# Reshaping an antibody interface against ferredoxin

The target is ferredoxin: MGKYKLEHDRPNCIGCGACAAVCPEFWEMVEDGKSDIKGAPTRSDHWQEAEFDEKDFEGNKEAADACPVNVIHITNKETGEKVI

The starting binder is an antibody Fv: VH: DVQLQESGPSLVKPSQTLSLTCSVTGDSKNILAWSWIRKFPGNRLEYMGYVTNEDETNYNPSLKSRISITRDTSKNQYYLDLNSVTTEDTATYYCANGVLDYWGQGTLVTVSA VL: DIVLTQSPATLSVTPGNSVSLSCRASQSIIIVLHWYQQKSHESPRLLIKYASQSLSGIPSRFRGRGRGTRFRLSINSVETEDFGMYFCQQNYRKSFTFGGGTKLEIK

Predicted starting complex, target first:
Amino acid sequence: MGKYKLEHDRPNCIGCGACAAVCPEFWEMVEDGKSDIKGAPTRSDHWQEAEFDEKDFEGNKEAADACPVNVIHITNKETGEKVI
Amino acid sequence: DVQLQESGPSLVKPSQTLSLTCSVTGDSKNILAWSWIRKFPGNRLEYMGYVTNEDETNYNPSLKSRISITRDTSKNQYYLDLNSVTTEDTATYYCANGVLDYWGQGTLVTVSA
Amino acid sequence: DIVLTQSPATLSVTPGNSVSLSCRASQSIIIVLHWYQQKSHESPRLLIKYASQSLSGIPSRFRGRGRGTRFRLSINSVETEDFGMYFCQQNYRKSFTFGGGTKLEIK
Repeated sequence: MGKYKLEHDRPNCIGCGACAAVCPEFWEMVEDGKSDIKGAPTRSDHWQEAEFDEKDFEGNKEAADACPVNVIHITNKETGEKVI
Repeated sequence: DVQLQESGPSLVKPSQTLSLTCSVTGDSKNILAWSWIRKFPGNRLEYMGYVTNEDETNYNPSLKSRISITRDTSKNQYYLDLNSVTTEDTATYYCANGVLDYWGQGTLVTVSA
Repeated sequence: DIVLTQSPATLSVTPGNSVSLSCRASQSIIIVLHWYQQKSHESPRLLIKYASQSLSGIPSRFRGRGRGTRFRLSINSVETEDFGMYFCQQNYRKSFTFGGGTKLEIK
């Protein structure tokens, strides 16, 4: 279990590619034109969810910050703080 | 391949509404948002706004009281309405996909009495 | 709004020489910066996306670099077909803006 929860509101993704460009270790562009969190399961609401540790915080924070529609969210699982 | 083509009047009088259509042909199924951009005399580009396939819009704040971008998916067409134009709205207008990979050829609109 | 400032406004070059065009952002945009070429009576043509990503069909003499607030487009060994306007564009979060452009012209 990683320190941080990474969420993607995939239904509202517009396929800009910023997340995959900024953080290719976690993000990829796929055939429907949207991005995926690599290997992440899709929830019943069609969001994606994954976990990551401190070493990957900067990359995923930058991916979230770059998103033009603000569909990437990060929660610190230890404190409960919604980072973005 | 996807192709975008702007159409509409080339001359509009001050105070009227400028209305343009973007017609899209080819494989556009993975294009999720549609933008309008204009180029003024003197080569200054201005981003006007976008509409998504979910009808979310994002308008340039300088235009937000005058602009409307809408879509008709059944016709594969996207529309720009710009209200209350002045001569300063004279520009070449382009439609593009939301991340500006694909652009139409542009249409010059002159606003003149 | 995020302001992009391009310099120089005009760059005169002899074909065969190399040039570097500058784009500066008023705040960090990470790498969410793209470069376009526009010749007279044509639509803008995407050259580089996300600061440095190459695109199919674009000559390899076009290269981008930068992160944060400072970005450059390099053109190695300028060819006569390269003359025209160059614009940087950013779409960091909900902000979409263009730079004022650099005119590349024959010396």

On the target, the site takes in a loop running from C13 to G17, the helical residues A18, A21 and V22, a patch from D32 to K34, and a stretch from E62 to N70. The heavy chain covers I14 and its surroundings, while the light chain faces A21, V22 and the E62 stretch.

Every structure here, and every gain, loss or tie, is computed rather than measured. Numbering runs sequentially along each chain, without an antibody numbering scheme. Each step is compared with the reference, meaning the best design so far.

## Step 1: light V32L

Light V32, in CDR-L1, only grazes target A18 and A66. V32L makes predicted binding weaker, so it is dropped.

The leucine settles against A66, but light Y92 loses that contact. Heavy T52 also leaves I14, and heavy N30 loses its hydrogen bond to the target's E31 backbone. The extra bulk may be shifting the whole antibody.

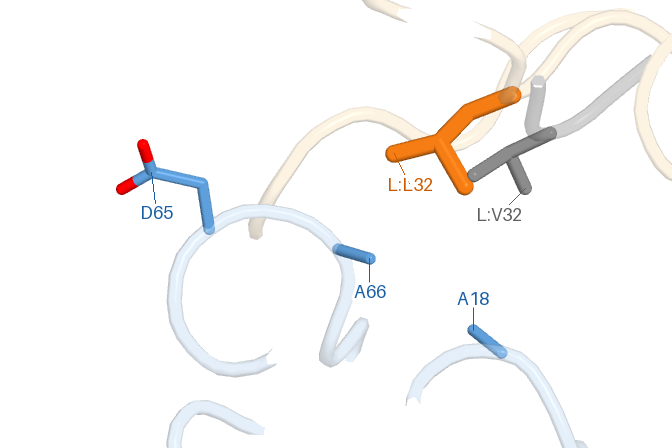
Light V32L beside A18, D65 and A66, with the old side chain gray, the new one orange and target residues blue. The close-ups each come from a single predicted structure, whose polar contacts are dashed; the description keeps to bonds found in a majority of the models.

## Step 2: heavy E56N

Heavy E56, in CDR-H2, has no lasting contact with the target. The E56N variant's modelled grip is about as tight as before, and the reference stands.

The asparagine hydrogen-bonds to target N12. At an exposed edge, such a bond probably does little more than replace one with water.

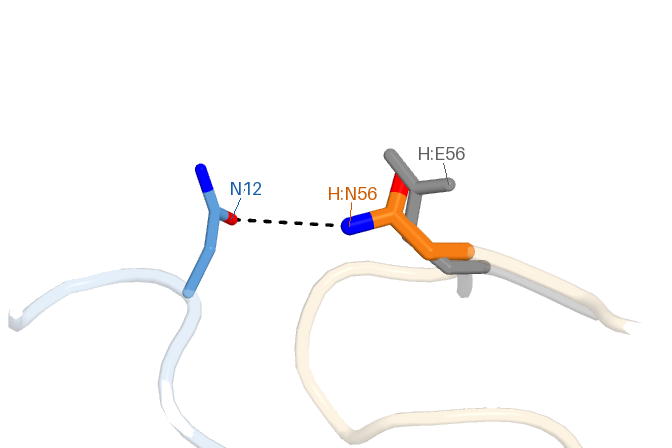
Heavy E56N with target N12.

## Step 3: heavy E54V and light I31Y/Y50W/K94H

Heavy E54 brushes target P11 and N12, and light K94 brushes P68 and N70. Light I31 rests on A21 and V22. Light Y50 lies over G17, A18 and A21, hydrogen-bonding to the C16 and A18 backbone.

Think of this set as a large predicted downgrade. It is discarded, and no reliable bound structure emerges. Larger rings at light 31 and 50 could crowd the helix, but no single mutation can be blamed.

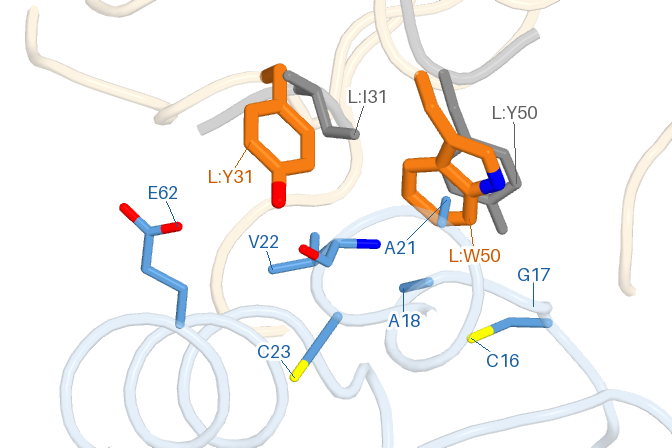
Light Y50W/I31Y laid onto the earlier design's pose, with target C16, G17, A18, A21, V22, C23 and E62.

## Step 4: heavy G98I

Heavy G98, in CDR-H3, has no side chain and no consistent target contact. With G98I, predicted binding is enhanced, and this becomes the reference.

The isoleucine nestles against target I14. It likely fills a gap and shields this hydrophobic side chain from water.

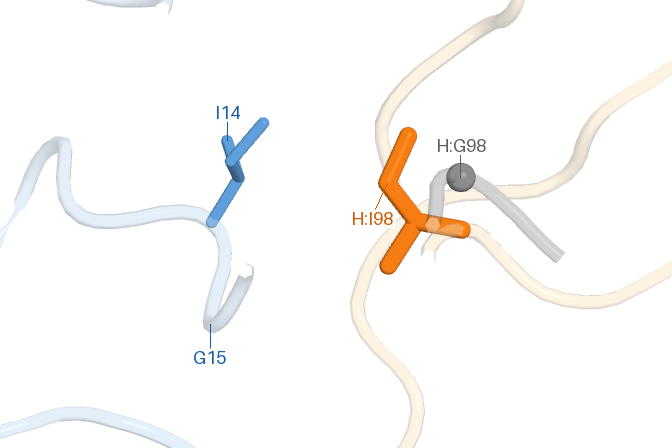
Heavy G98I with target I14 and G15.

## Step 5: heavy L32N

Heavy L32, in CDR-H1, sits against target I14 and K34. L32N makes little difference to predicted binding and is not kept.

Asparagine holds both contacts and adds a hydrogen bond to the target's D32 backbone. Being close to leucine in size, it may simply trade some hydrophobic burial for a polar interaction.

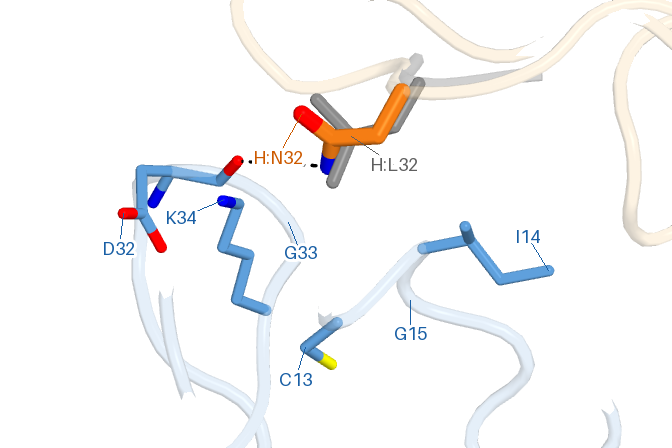
Heavy L32N among target C13, I14, G15, D32, G33 and K34.

## Step 6: heavy S28T/L32F/I98G and light K94G

Heavy S28 stays clear of the target, heavy L32 touches I14 and K34, heavy I98 touches I14, and light K94 skims P68 and N70. This variant's computed grip is about unchanged, so the reference stays.

Heavy F32 keeps I14 and K34 and adds G33, while G98 hardly reaches I14. Elsewhere, heavy Y50 gains V69, but heavy T52 loses I14 and light Y92 loses A66. Gains and losses may cancel.

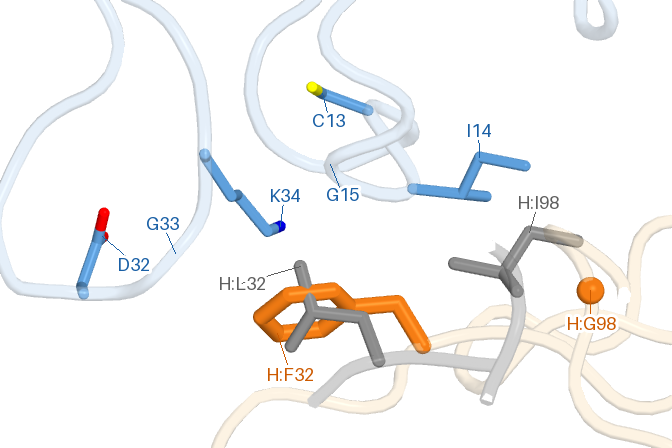
Heavy L32F/I98G with target C13, I14, G15, D32, G33 and K34.

## Step 7: heavy K29I/T52F/E56N and light S54R

Heavy K29 grazes target D32, and heavy T52, in CDR-H2, leans on I14. Heavy E56 and light S54 make no regular contact. Think of this set as a predicted upgrade; the whole set carries forward.

Heavy F52 spreads across N12, C13 and I14. Nearby, heavy A33 gains a backbone-to-backbone hydrogen bond with I14, heavy L32 reaches G33, and heavy I98 reaches G15. Heavy N56 only skims V69, and heavy I29 and light R54 stay off the target. The ring is a plausible cause of the snugger fit, though it is never tested alone.

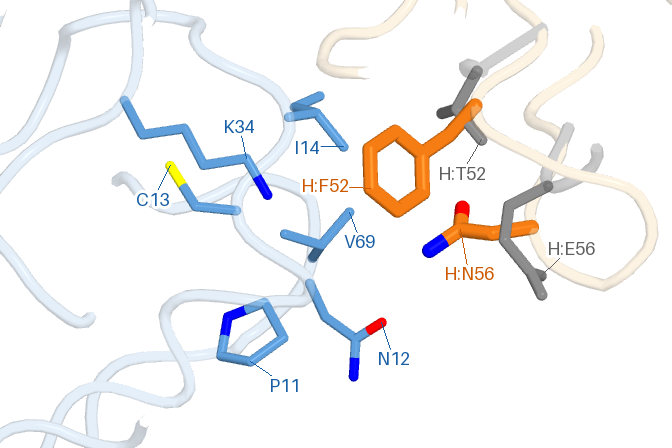
Heavy T52F/E56N with target P11, N12, C13, I14, K34 and V69.

## Step 8: heavy L32I/I98M and light V32K/Y92W

Heavy L32 contacts target I14, G33 and K34, and heavy I98 contacts I14 and G15. Light V32 meets A18, while light Y92 covers D65 and A66. Predicted binding is sharply diminished, and the variant is set aside.

No trustworthy pose is available to explain why. Burying lysine against an alanine could be costly, but the other mutations disturb contacts too.

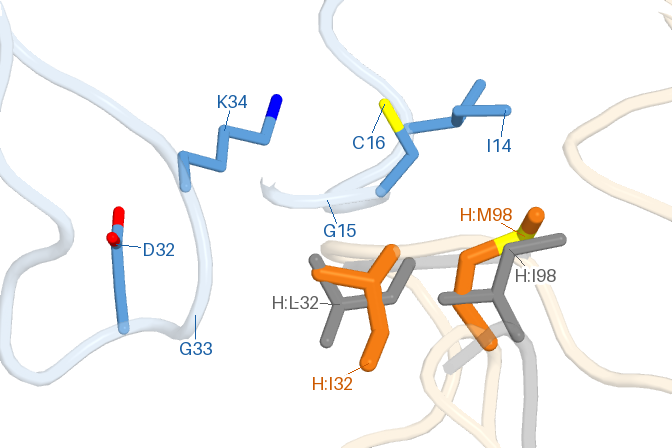
Heavy L32I/I98M with target I14, G15, C16, D32, G33 and K34.

## Step 9: light I31V

Light I31, in CDR-L1, rests on target A21 and V22. I31V leaves predicted binding much the same and is not adopted.

Valine keeps A21 but lets go of V22, while light K94 moves onto P68. A smaller hydrophobic side chain seems sufficient here.

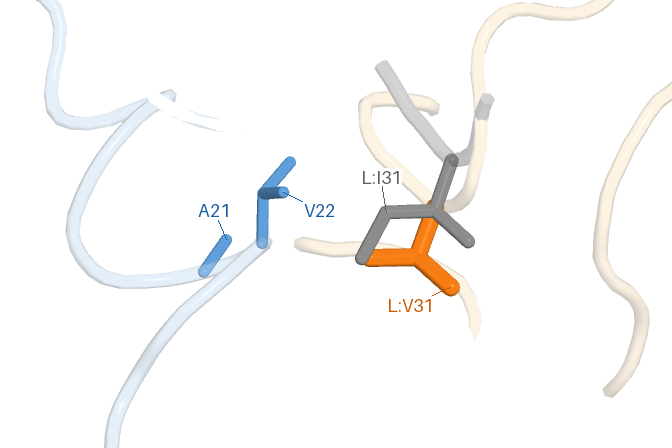
Light I31V with target A21 and V22.

## Step 10: heavy I98G and light I31D/Y92L/K94G

Heavy I98 touches target I14 and G15. On the light chain, I31 touches A21 and V22, Y92 touches D65 and A66, and K94 grazes P68. The variant's modelled grip is far looser, so the reference holds.

The complex cannot be placed with confidence. Removing the isoleucine at heavy 98 while putting a charge against the hydrophobic helix face may be too much, though the effects cannot be separated.

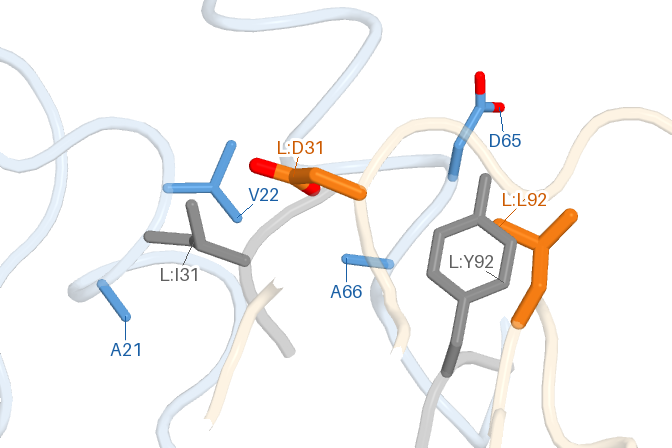
Light Y92L/I31D with target A21, V22, D65 and A66.

## Step 11: heavy L32M/F52I/I98M and light Y50G

Heavy L32, F52 and I98 surround target I14, and light Y50 hydrogen-bonds to the C16 and A18 backbone. Think of this set as a steep drop in expected binding. None of it is kept.

No dependable pose results. Reshaping the pocket around I14 while removing the tyrosine ring plausibly loosens both chains' hold.

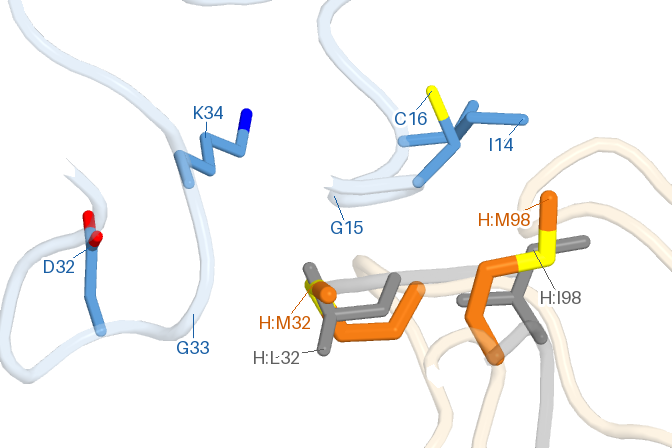
Heavy L32M/I98M with target I14, G15, C16, D32, G33 and K34.

## Step 12: heavy L32Y

Heavy L32 fits against target I14, G33 and K34. With L32Y, predicted binding is diminished, and leucine stays.

Tyrosine gives up those contacts for a hydrogen bond to the D32 backbone. Heavy A33 loses its bond to I14, heavy F52 leaves C13, and heavy I98 leaves G15. The ring seems too bulky for the pocket as it now stands.

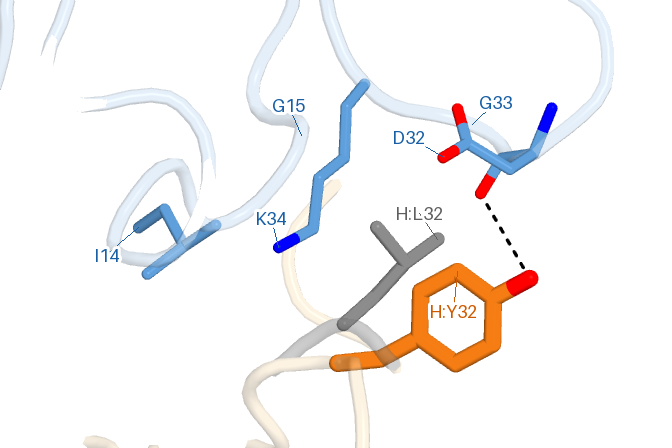
Heavy L32Y with target I14, G15, D32, G33 and K34.

## Step 13: light F96D

Light F96, in CDR-L3, lies against target P68. F96D makes no real difference to computed binding and is not retained.

Aspartate has no stable contact, but light K94 gains a hydrogen bond to the P68 backbone. Either that compensates, or the ring contributes little.

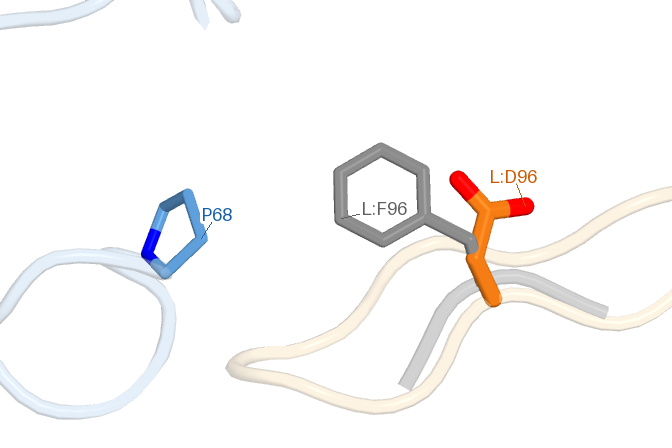
Light F96D with target P68.

## Step 14: light K94G

Light K94, also in CDR-L3, only just reaches target P68. The K94G variant's predicted grip is about the same, leaving the reference unchanged.

Glycine grazes P68 too, suggesting that the lysine side chain adds little here.

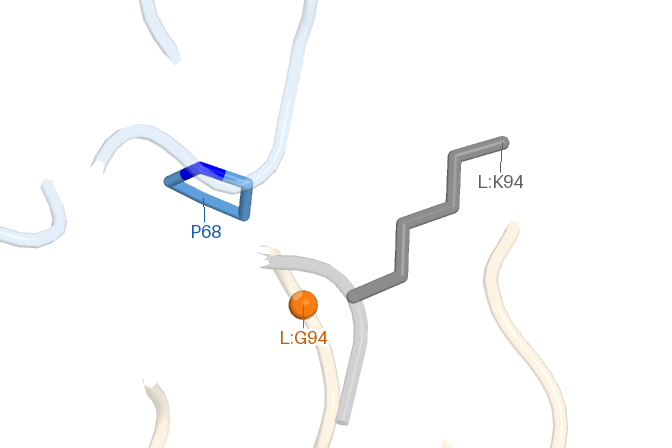
Light K94G with target P68.

## Step 15: heavy L32F

Heavy L32 still contacts target I14, G33 and K34. Think of L32F as a large predicted downgrade; it is dropped.

The ring shifts onto D32 and G33, abandoning I14 and K34, and heavy I98 loses G15. In step 6, F32 kept I14 and K34, but heavy 52 was threonine and heavy 98 was glycine. The larger F52 and I98 may leave it no room.

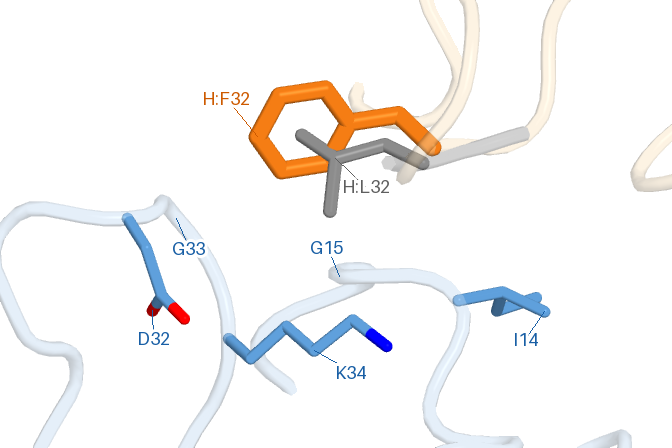
Heavy L32F with target I14, G15, D32, G33 and K34.

## Step 16: light V32L

Light V32 now rests on target A18. With V32L, predicted binding is enhanced, and the variant becomes the reference.

Leucine spans A18 and V22, and light K94 settles onto P68. The gain comes even though light Y50 loses its hydrogen bond and packing with A18, and light R93 loses its salt bridge to D65.

The same mutation hurt in step 1, where leucine met A66 instead. The intervening mutations may have seated the antibody so that the longer side chain reaches the hydrophobic helix face.

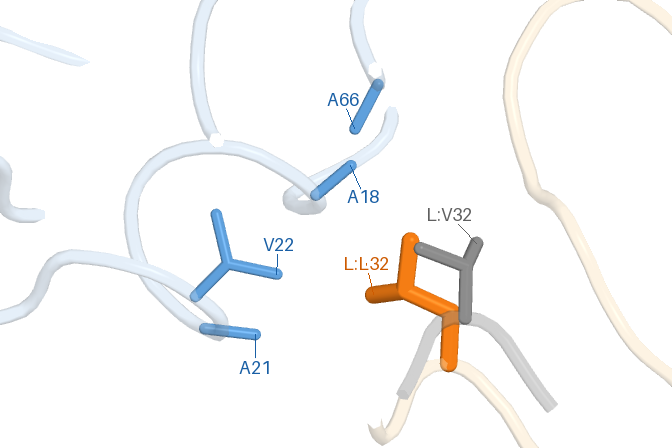
Light V32L with target A18, A21, V22 and A66.

## The resulting design

The best design overall carries heavy K29I/T52F/E56N/G98I and light V32L/S54R. It is predicted to bind far better than the start, with a confidently modelled interface.

Its sequence is: VH: DVQLQESGPSLVKPSQTLSLTCSVTGDSINILAWSWIRKFPGNRLEYMGYVFNEDNTNYNPSLKSRISITRDTSKNQYYLDLNSVTTEDTATYYCANIVLDYWGQGTLVTVSA VL: DIVLTQSPATLSVTPGNSVSLSCRASQSIIILLHWYQQKSHESPRLLIKYASQRLSGIPSRFRGRGRGTRFRLSINSVETEDFGMYFCQQNYRKSFTFGGGTKLEIK

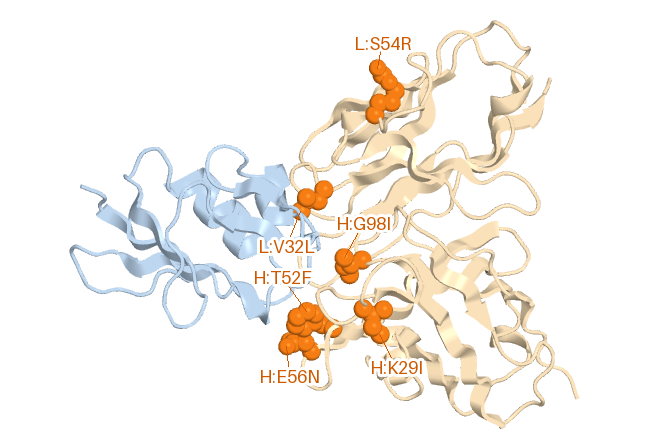
The whole final complex, with the target pale blue, the binder pale orange and side chains that differ from the start as orange spheres.

## What this target wants

The predictions favor a close hydrophobic pocket around target I14. Isoleucine at heavy 98 helps on its own, and phenylalanine at heavy 52 belongs to a favorable set. Heavy A33 adds a backbone hydrogen bond, and heavy V99 covers C16. Heavy 32 suits a medium side chain such as leucine; avoid aromatic rings there once F52 and I98 are in place.

On the light chain, the predictions favor aliphatic residues facing A18, A21 and V22: isoleucine or valine at 31, and leucine at 32 once the other retained mutations are present. Light Y50 on A21, Y92 on A66, the R67 salt bridge to E62 and the R93 hydrogen bonds to D65, A66 and N70 complete the interface. Light 94 and 96 appear forgiving.

Be wary of charges at light 31 or 32 and of replacing light Y50, although these appear only within combinations that fare badly. An added hydrogen bond alone brings no predicted gain here, while the improvements all come with added hydrophobic packing.